# Mutational analysis of a minibinder against the endopeptidase HyCI

The site on hydrogenase 3 maturation endopeptidase HyCI, from Campylobacterales, poses a problem of mixed chemistry. Hydrophobic side chains lie beside charged residues and exposed helix backbone, so a binder must cover nonpolar surface while compensating polar groups for the water it displaces. All structures and outcomes here come from computational prediction and evaluation of the interface, and none is measured.

Target sequence: MRKAILTIGNTLRGDDGVTTYLGKLIEAEDSLDWEIFYGEDVPESQFHKIREFNPDLVVVADAITGMRIGQVEVIDISNDVDYMYSTHNLPAPILMSYLKGFCKSVLFLGLTVDLENVLEVNENISKEAQVTAESALKKVLEIDSIF

Starting minibinder, 94 residues: MPVSFELAGLDIAVEVINDFREVEIIVNGESKVFKLDPAKNASQAQVVPAKDPDGDTVFVYLIIEKDDGDVTVYVIAQHAKGGEPKLTPVRFKN

Predicted starting complex, target first:
């Protein structure tokens, strides 16, 4: 089973970098054999690499708002869930539609951050976002055991 | 040579032009041209807003992939009202 994660978020915008931090946690986790694609604010730049890798599962991870801060959820975008935080990037439904065209299993993993912590230039994520990424690693381990 | 199709009520034509340096998309007769990444292996995205026959806004996204110089354009249409996106791939061999 070939598994990949695409992390989305601008690492120069504070807690918008939370999924990159998650990617680093996954790299350090010896029990996981996932390929990590760091998309930052231009996730489409990774698409040709993801296609070349030819995964069976892609998890798309993004910072979201509108849920409880620190909440980590696998989101079913087929129910038209609104991800207003990422309005400046390729919209999640479009990205998911593209990936589903060649990958059998595509999941969206939302990491809820504080909107105030993504509005400023900051190369570091908050302690709160680090805890959120650690919770997301537990979710990734759970997903890994299922697939 | 251009490839023409209907998607989400739109008349769309796509062509790779200028010696594989640009992509032209024509949506209901209106042309837009986008520069391609010069690398042989790359991917990029673009968006074109359009109107369907009912006057509703449809966003046309292009996901453009280069694979050893060959170009595939994934044309993805989504109504501004929401709903499931519709996708058509178009391939151009270099």
């Amino acid at each position: 089973m070939r598994k990949a994660i695409l992390t989305i978020g601008n690492t120069l915008r504070g807690d918008d970098g939370v999924t990159t931090y998650l990617g680093k946690l996954i790299e350090a986790e010896d029990s996981l054999d996932w390929e990590i694609f760091y998309g930052e604010d231009v996730p489409e730049s990774q698409f040709h690499k993801i296609r070349e890798f030819n995964p069976d599962l892609v998890v798309v991870a993004d910072a979201i708002t509108g849920m409880r801060i620190g909440q980590v959820e696998v989101i079913d975008i087929s129910n038209d869930v609104d991800y207003m935080y990422s309005t400046h990037n390729l919209p999640a439904p479009i990205l998911m539609s593209y990936l589903k065209g060649f990958c059998k299993s595509v999941l969206f993993l939302g990491l809820t951050v504080d909107l105030e912590n993504v509005l400023e230039v900051n190369e570091n994520i908050s302690k709160e976002a680090q805890v959120t990424a650690e919770s997301a690693l537990k979710k990734v381990l759970e997903i890994d055991s299922i697939f | 040579m251009p490839v023409s199709f209907e998607l989400a009520g739109l008349d769309i034509a796509v062509e790779v032009i200028n010696d594989f340096r640009e992509v032209e998309i024509i949506v209901n007769g209106e042309s837009k041209v986008f520069k391609l990444d010069p690398a042989k292996n790359a991917s990029q995205a673009q968006v074109v807003p359009a109107k369907d026959p009912d006057g509703d806004t449809v966003f046309v996204y292009l996901i453009i992939e280069k694979d050893d110089g060959d170009v595939t354009v994934y044309v993805i249409a989504q109504h501004a009202k929401g709903g499931e996106p519709k996708l058509t791939p178009v391939r151009f061999k270099n």

The binder meets the target mainly through its β-strands. Binder S43 hydrogen-bonds to the backbone of target E44, S45, F47 and H48, and binder A45 rests against target E44. Binder Y61, I63, I76, Q78 and P85 together cover target F47, L90, P91, P93, I94, S97 and Y98. Binder E65 and Y74 each engage target R51 and Y98. Each design is made from and compared with the current lead, initially this starting sequence.

## S43H+E65L+G83R

S43H+E65L+G83R scores far below the starting design. No reliable pose is predicted, so only the old contacts offer an explanation. Histidine may be too bulky for the place of binder S43 against the target backbone, and leucine cannot form the salt bridge from binder E65 to target R51. Binder G83, in a loop, only grazes target D80 in the current lead.

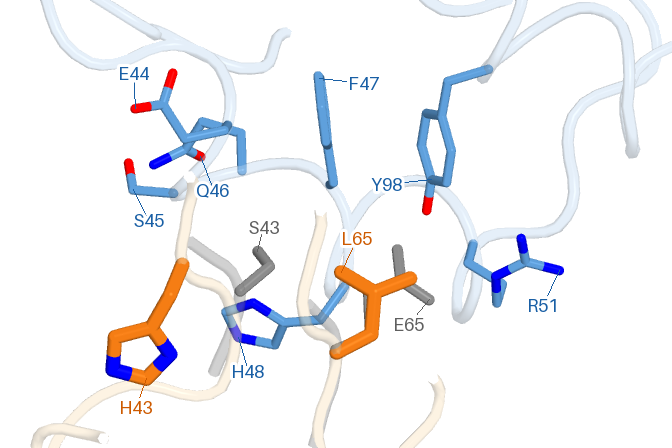
S43H and E65L laid onto the earlier pose near target E44 to H48, R51 and Y98, with old side chains gray, new ones orange and target residues blue. These views use one predicted model apiece and draw its polar contacts as dashes; only those that persist from model to model count as bonds in the text.

## S43V+Y61V

The calculation strongly disfavors S43V+Y61V and cannot place the binder with confidence. Valine lacks the hydroxyl of binder S43 and is much shorter than binder Y61, whose ring spans target L90, P91 and I94. Either loss could account for the result.

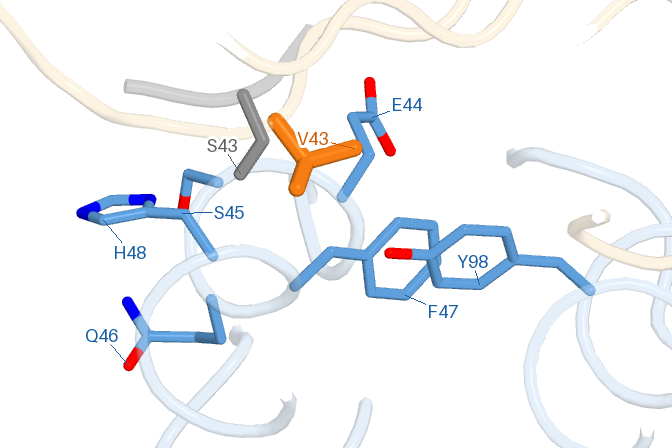
S43V superimposed on the earlier pose, with target E44 to H48 and Y98.

## Q78Y+R91K

With Q78Y+R91K, predicted binding is stronger, and this design becomes the current lead. On binder strand 7, Q78 contacts only target I94, whereas Y78 also reaches target P93. An aromatic ring plausibly suits these nonpolar side chains better than an amide does. Binder position 91 has no stable target contact before or after, so Y78 is the likelier contributor, although the mutations are not tested apart.

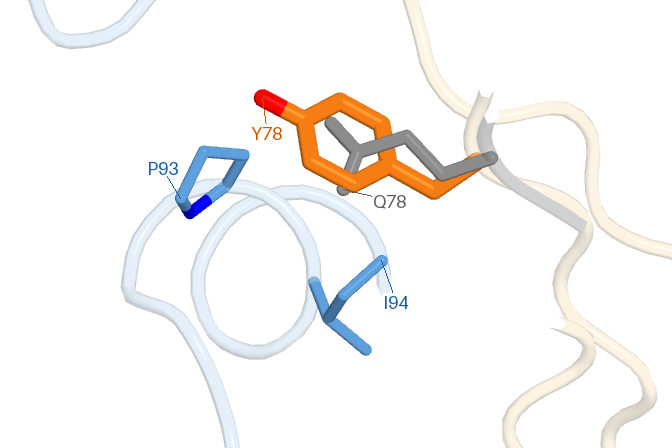
Q78Y beside target P93 and I94.

## P2K+Q46E+F59D

P2K+Q46E+F59D scores above the current lead and is carried forward. These binder positions lie in a loop, strand 5 and strand 6, and none holds a steady contact with the target in either form. Elsewhere, binder Y78 gains contact with target P91, while binder S43 loses its packing against target F47 but keeps the hydrogen bond. These shifts do not clearly explain the gain.

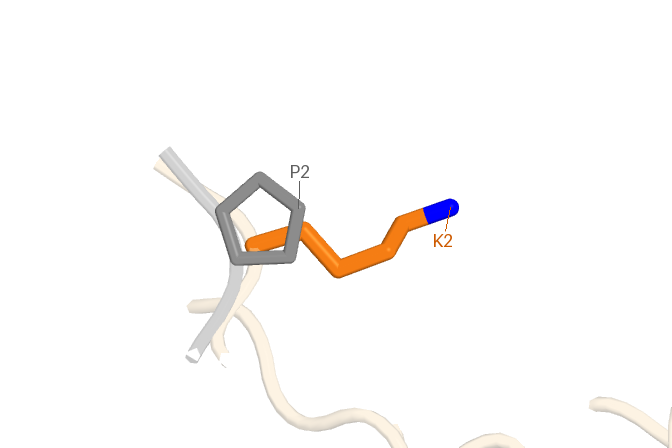
P2K, with no target residue near enough to be drawn.

## S43F+Y61S+Y74G

Predicted binding is much weaker for S43F+Y61S+Y74G, which yields no dependable pose. A large ring replaces the hydroxyl of binder S43, and the binder loses the tyrosines that cover target L90, P91, I94 and Y98. Glycine also cannot supply the hydrogen bond from binder Y74 to target R51, and it may destabilize the strand.

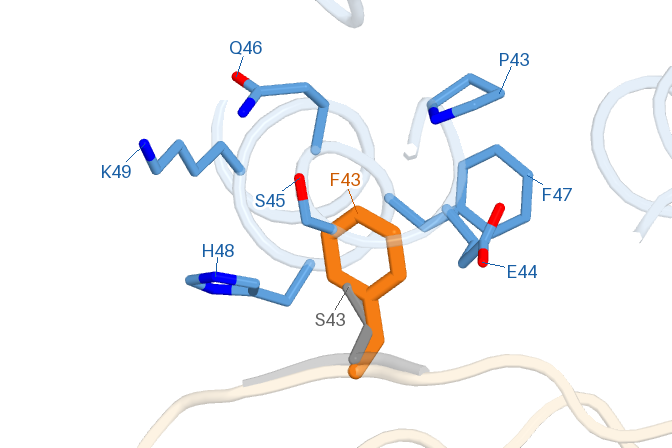
S43F laid onto the earlier pose, with target P43 to K49.

## A13S+N41D+S43P+Y78Q

A13S+N41D+S43P+Y78Q scores far below the current lead. Binder P43 sits against target E44, F47 and H48 but makes none of the serine's hydrogen bonds, as expected for a residue with neither a hydroxyl nor a backbone NH. Binder Q78 retains target I94 and gives up P91 and P93, while binder position 13 stays out of contact.

New bonds appear between the backbone of binder D41 and target H48, between the backbones of binder G83 and target S78, and between binder E84 and target K100. These peripheral gains apparently cannot offset the losses.

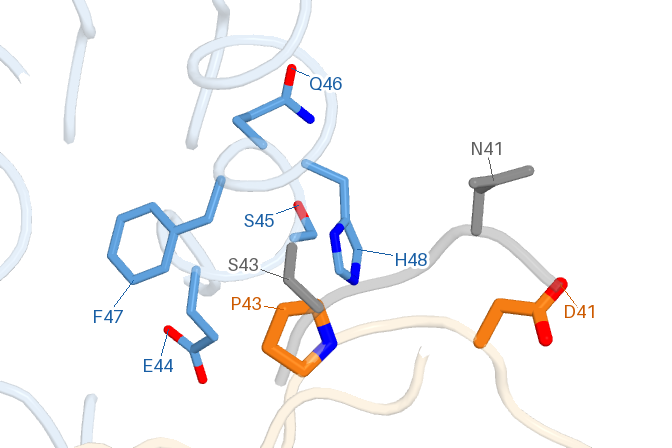
S43P and N41D beside target E44 to H48.

## A42K+Y74Q

A42K+Y74Q is strongly disfavored by the calculation. Binder Q74 still lies against target Y98 but lacks the tyrosine's hydrogen bond to target R51, and binder position 42 only brushes target H48 as either residue. Although unchanged, binder S43 loses its bonds to the backbone of target E44, S45 and F47. This suggests that the serine needs precise positioning, which one or both mutations disturb.

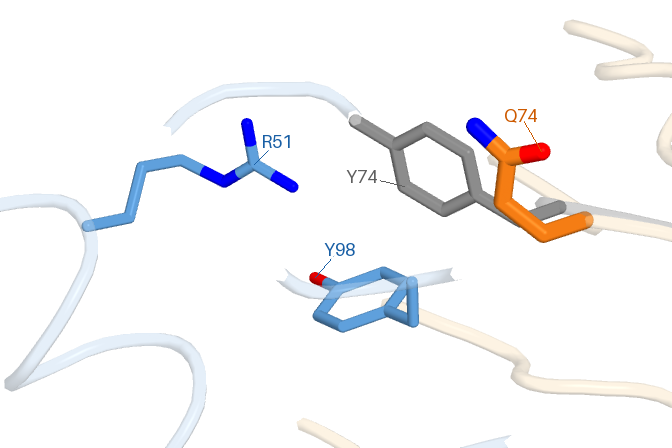
Y74Q with target R51 and Y98.

## V16A+K32E+A42S+D59K

For V16A+K32E+A42S+D59K, predicted binding is far weaker, and no trustworthy complex emerges. The old contacts do not explain this: binder A42 has only a glancing contact with target H48, and the other positions have no persistent one. Effects on the binder's fold or charge distribution are possible but untested.

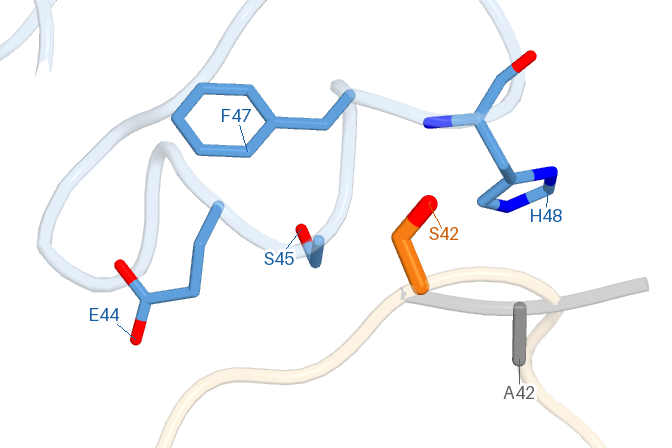
A42S placed on the earlier pose near target E44, S45, F47 and H48.

## A42Q+I63Y+E65W+Y74D

The design A42Q+I63Y+E65W+Y74D scores far below the current lead, and its placement is uncertain. Binder I63, E65 and Y74 all meet target Y98 in the current lead, so the mutations rebuild much of that ring's surroundings. The new aromatics may crowd it, while aspartate offers it little nonpolar surface. The carboxylate that pairs with target R51 is also removed.

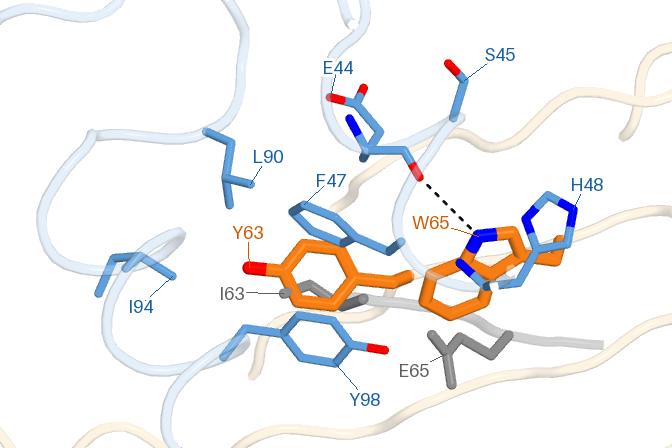
I63Y and E65W with target residues including F47, H48, L90, I94 and Y98.

## S43Q+E65S

S43Q+E65S makes predicted binding much weaker and leaves the pose unresolved. Both replacements can form hydrogen bonds, so polarity alone seems insufficient. Glutamine probably overshoots the position of the binder's S43 hydroxyl, and serine lacks the length and charge with which binder E65 engages target R51 and Y98.

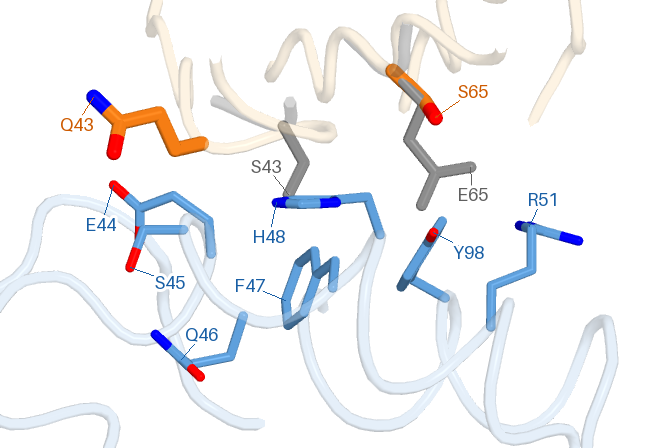
S43Q and E65S overlaid on the earlier pose, with target E44 to H48, R51 and Y98.

## S43D+A45Q+D59H+E65D

The calculation heavily disfavors S43D+A45Q+D59H+E65D and finds no convincing binding mode. Aspartate at binder position 43 would bring negative charge close to target E44, where binder A45Q also adds bulk. Binder E65D preserves the charge but shortens the reach toward target R51 and Y98. The individual effects cannot be separated.

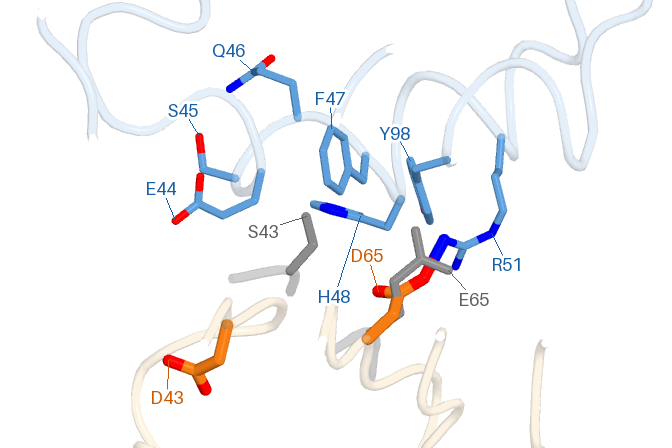
E65D and S43D near target E44 to H48, R51 and Y98.

## E6K+A8K+D54N+V90A

E6K+A8K+D54N+V90A is favored by the calculation and becomes the current lead. None of these binder positions, in strands 1 and 8 and in loops, touches the target consistently before or after. Binder L87 gains contact with target Y98, and binder P85 loses contact with target S97. A small loop adjustment or the binder's more positive charge may contribute, but the contacts establish no cause.

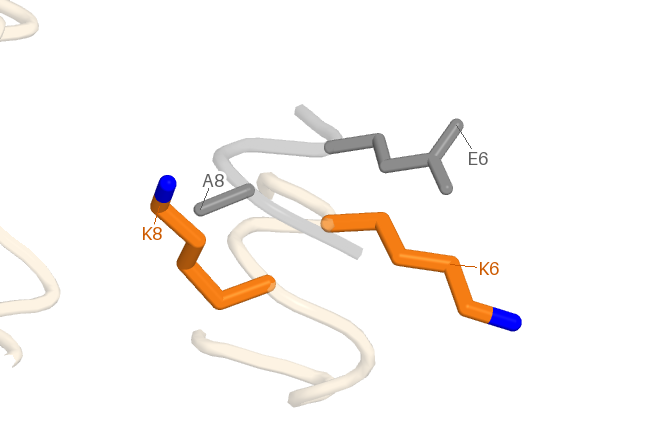
E6K and A8K, with no target residue within drawing range.

## K2P+A42S+S43A+Y78R

K2P+A42S+S43A+Y78R scores far below the current lead. Without the hydroxyl, binder A43 loses the serine's hydrogen bonds and only skims target E44. Binder S42 gains a bond to the backbone of that glutamate, apparently an inadequate substitute. Binder R78 contacts target P93 in place of P91 and I94, and binder A45 and Y61 lose target E44 and L90, respectively. Binder position 2 remains out of contact.

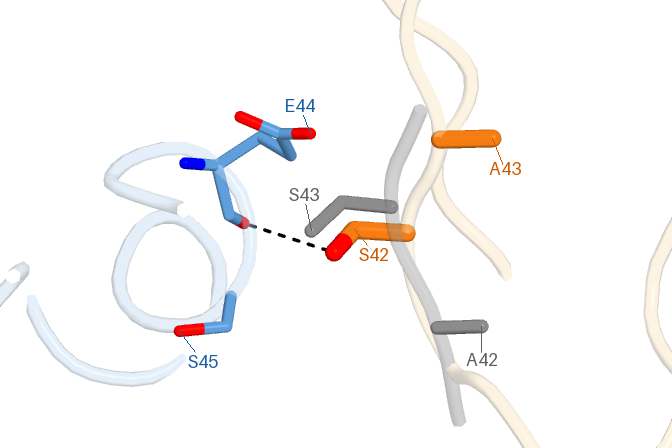
S43A and A42S beside target E44 and S45, with the old binder laid onto the new pose.

## S43V+I63W+Y78M

Predicted binding is far weaker with S43V+I63W+Y78M, and no pose is well supported. Valine again removes the hydroxyl at binder position 43. Tryptophan may overfill the space that binder I63 occupies among target F47, L90 and Y98, and methionine puts a flexible chain in place of the ring over target P91 and I94.

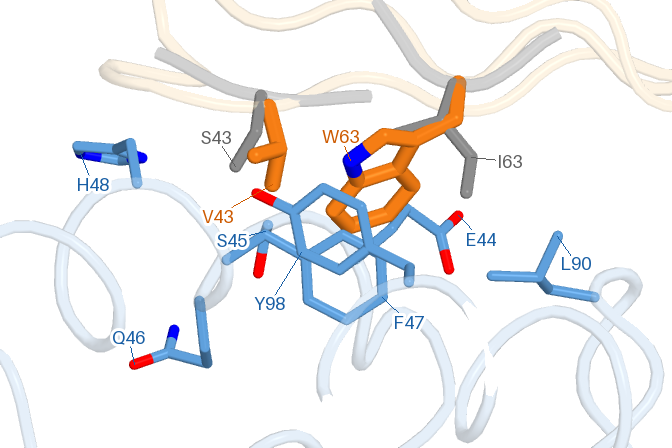
I63W and S43V on the earlier pose, with target E44 to H48, L90 and Y98.

## E65F+Y78W

E65F+Y78W scores below the current lead. Both new rings find partners: binder F65 lies against target F47, H48, R51 and Y98, and binder W78 adds target P93 to P91 and I94. However, the glutamate's salt bridge to target R51 and hydrogen bond to target Y98 disappear. Binder Y74 also loses its bond to target R51, and binder Y61 no longer meets target L90.

Binder D67 forms a new salt bridge with target R51. Even so, broader packing seems not to repay the loss of the original polar network, although a cost from W78 cannot be excluded.

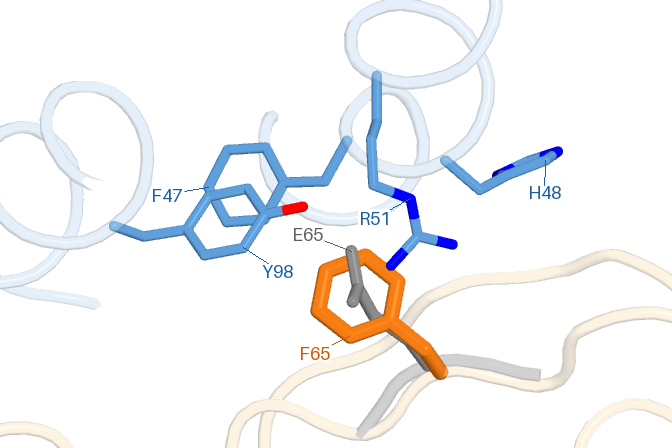
E65F with target F47, H48, R51 and Y98.

## Y61I+E65W

Y61I+E65W is strongly disfavored by the calculation, which gives no credible placement. Tryptophan cannot reproduce the charge pairing of binder E65 with target R51. Isoleucine keeps binder position 61 hydrophobic but may be too short to span target L90, P91 and I94.

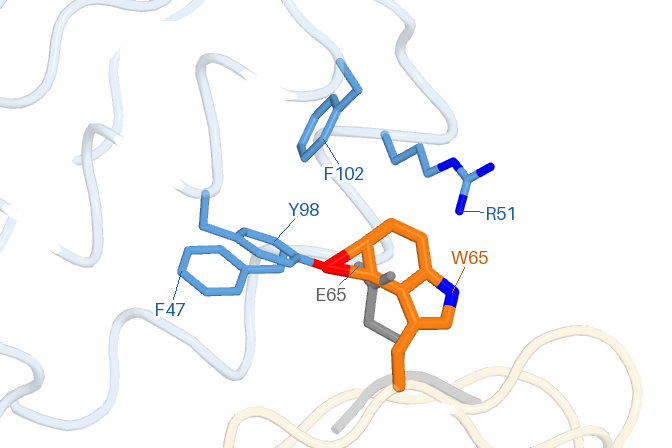
E65W with target F47, R51, Y98 and F102.

## S43R+P85Q+L87A

With S43R+P85Q+L87A, predicted binding is much weaker. The binder adopts a different pose, in which its R43 hydrogen-bonds to the backbone of target I146 instead of the original helix. In the current lead, binder P85 covers target P93 and I94, and binder L87 covers target S97 and Y98, but neither replacement holds a lasting contact. Arginine's bulk and the less hydrophobic loop could both promote the move.

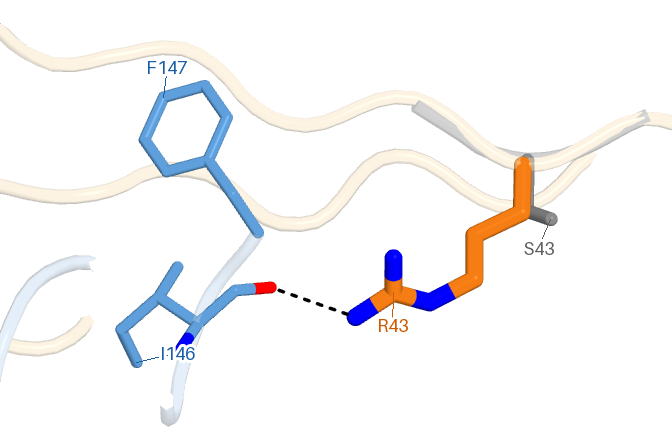
S43R near target I146 and F147, with the old binder laid onto the new pose.

## Retained mutations: P2K+E6K+A8K+Q46E+D54N+F59D+Q78Y+V90A+R91K

The best design overall combines Q78Y+R91K, P2K+Q46E+F59D and E6K+A8K+D54N+V90A. It scores far above the start, and its interface is predicted with confidence. Of its mutated residues, only Y78 contacts the target steadily, so direct contacts leave much of the predicted gain unexplained.

Final sequence: MKVSFKLKGLDIAVEVINDFREVEIIVNGESKVFKLDPAKNASQAEVVPAKDPNGDTVDVYLIIEKDDGDVTVYVIAYHAKGGEPKLTPAKFKN

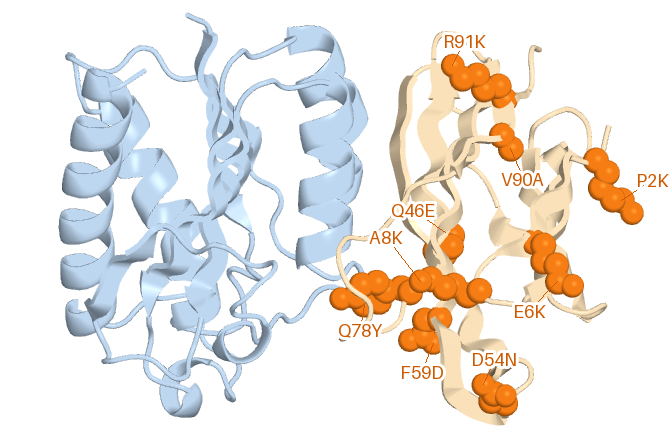
The final complex, with the target pale blue, the binder pale orange and side chains that differ from the start as orange spheres.

## What the predictions favor at this site

At the polar part of the site, the predictions favor serine at binder position 43, where a small hydroxyl-bearing side chain can bond to the backbone of target E44, S45, F47 and H48. A small alanine sits nearby at binder position 45. Every design that replaces the serine scores far lower, although each also carries other mutations. Target R51 and Y98 are best served by a long acidic side chain at binder position 65 and a tyrosine at 74, which together supply charge pairing, hydrogen bonds and packing.

Over the hydrophobic patch, the favored binder has tyrosines at 61 and 78, isoleucines at 63 and 76, and nonpolar loop residues at 85 and 87. Designs that shrink binder positions 61 or 74, put a large aromatic at 63 or 65, or shorten or neutralize E65 are all disfavored, again as combinations. The predictions favor extending nonpolar coverage around target P91 and I94 while avoiding any disturbance of the polar contacts made by binder S43, E65 and Y74.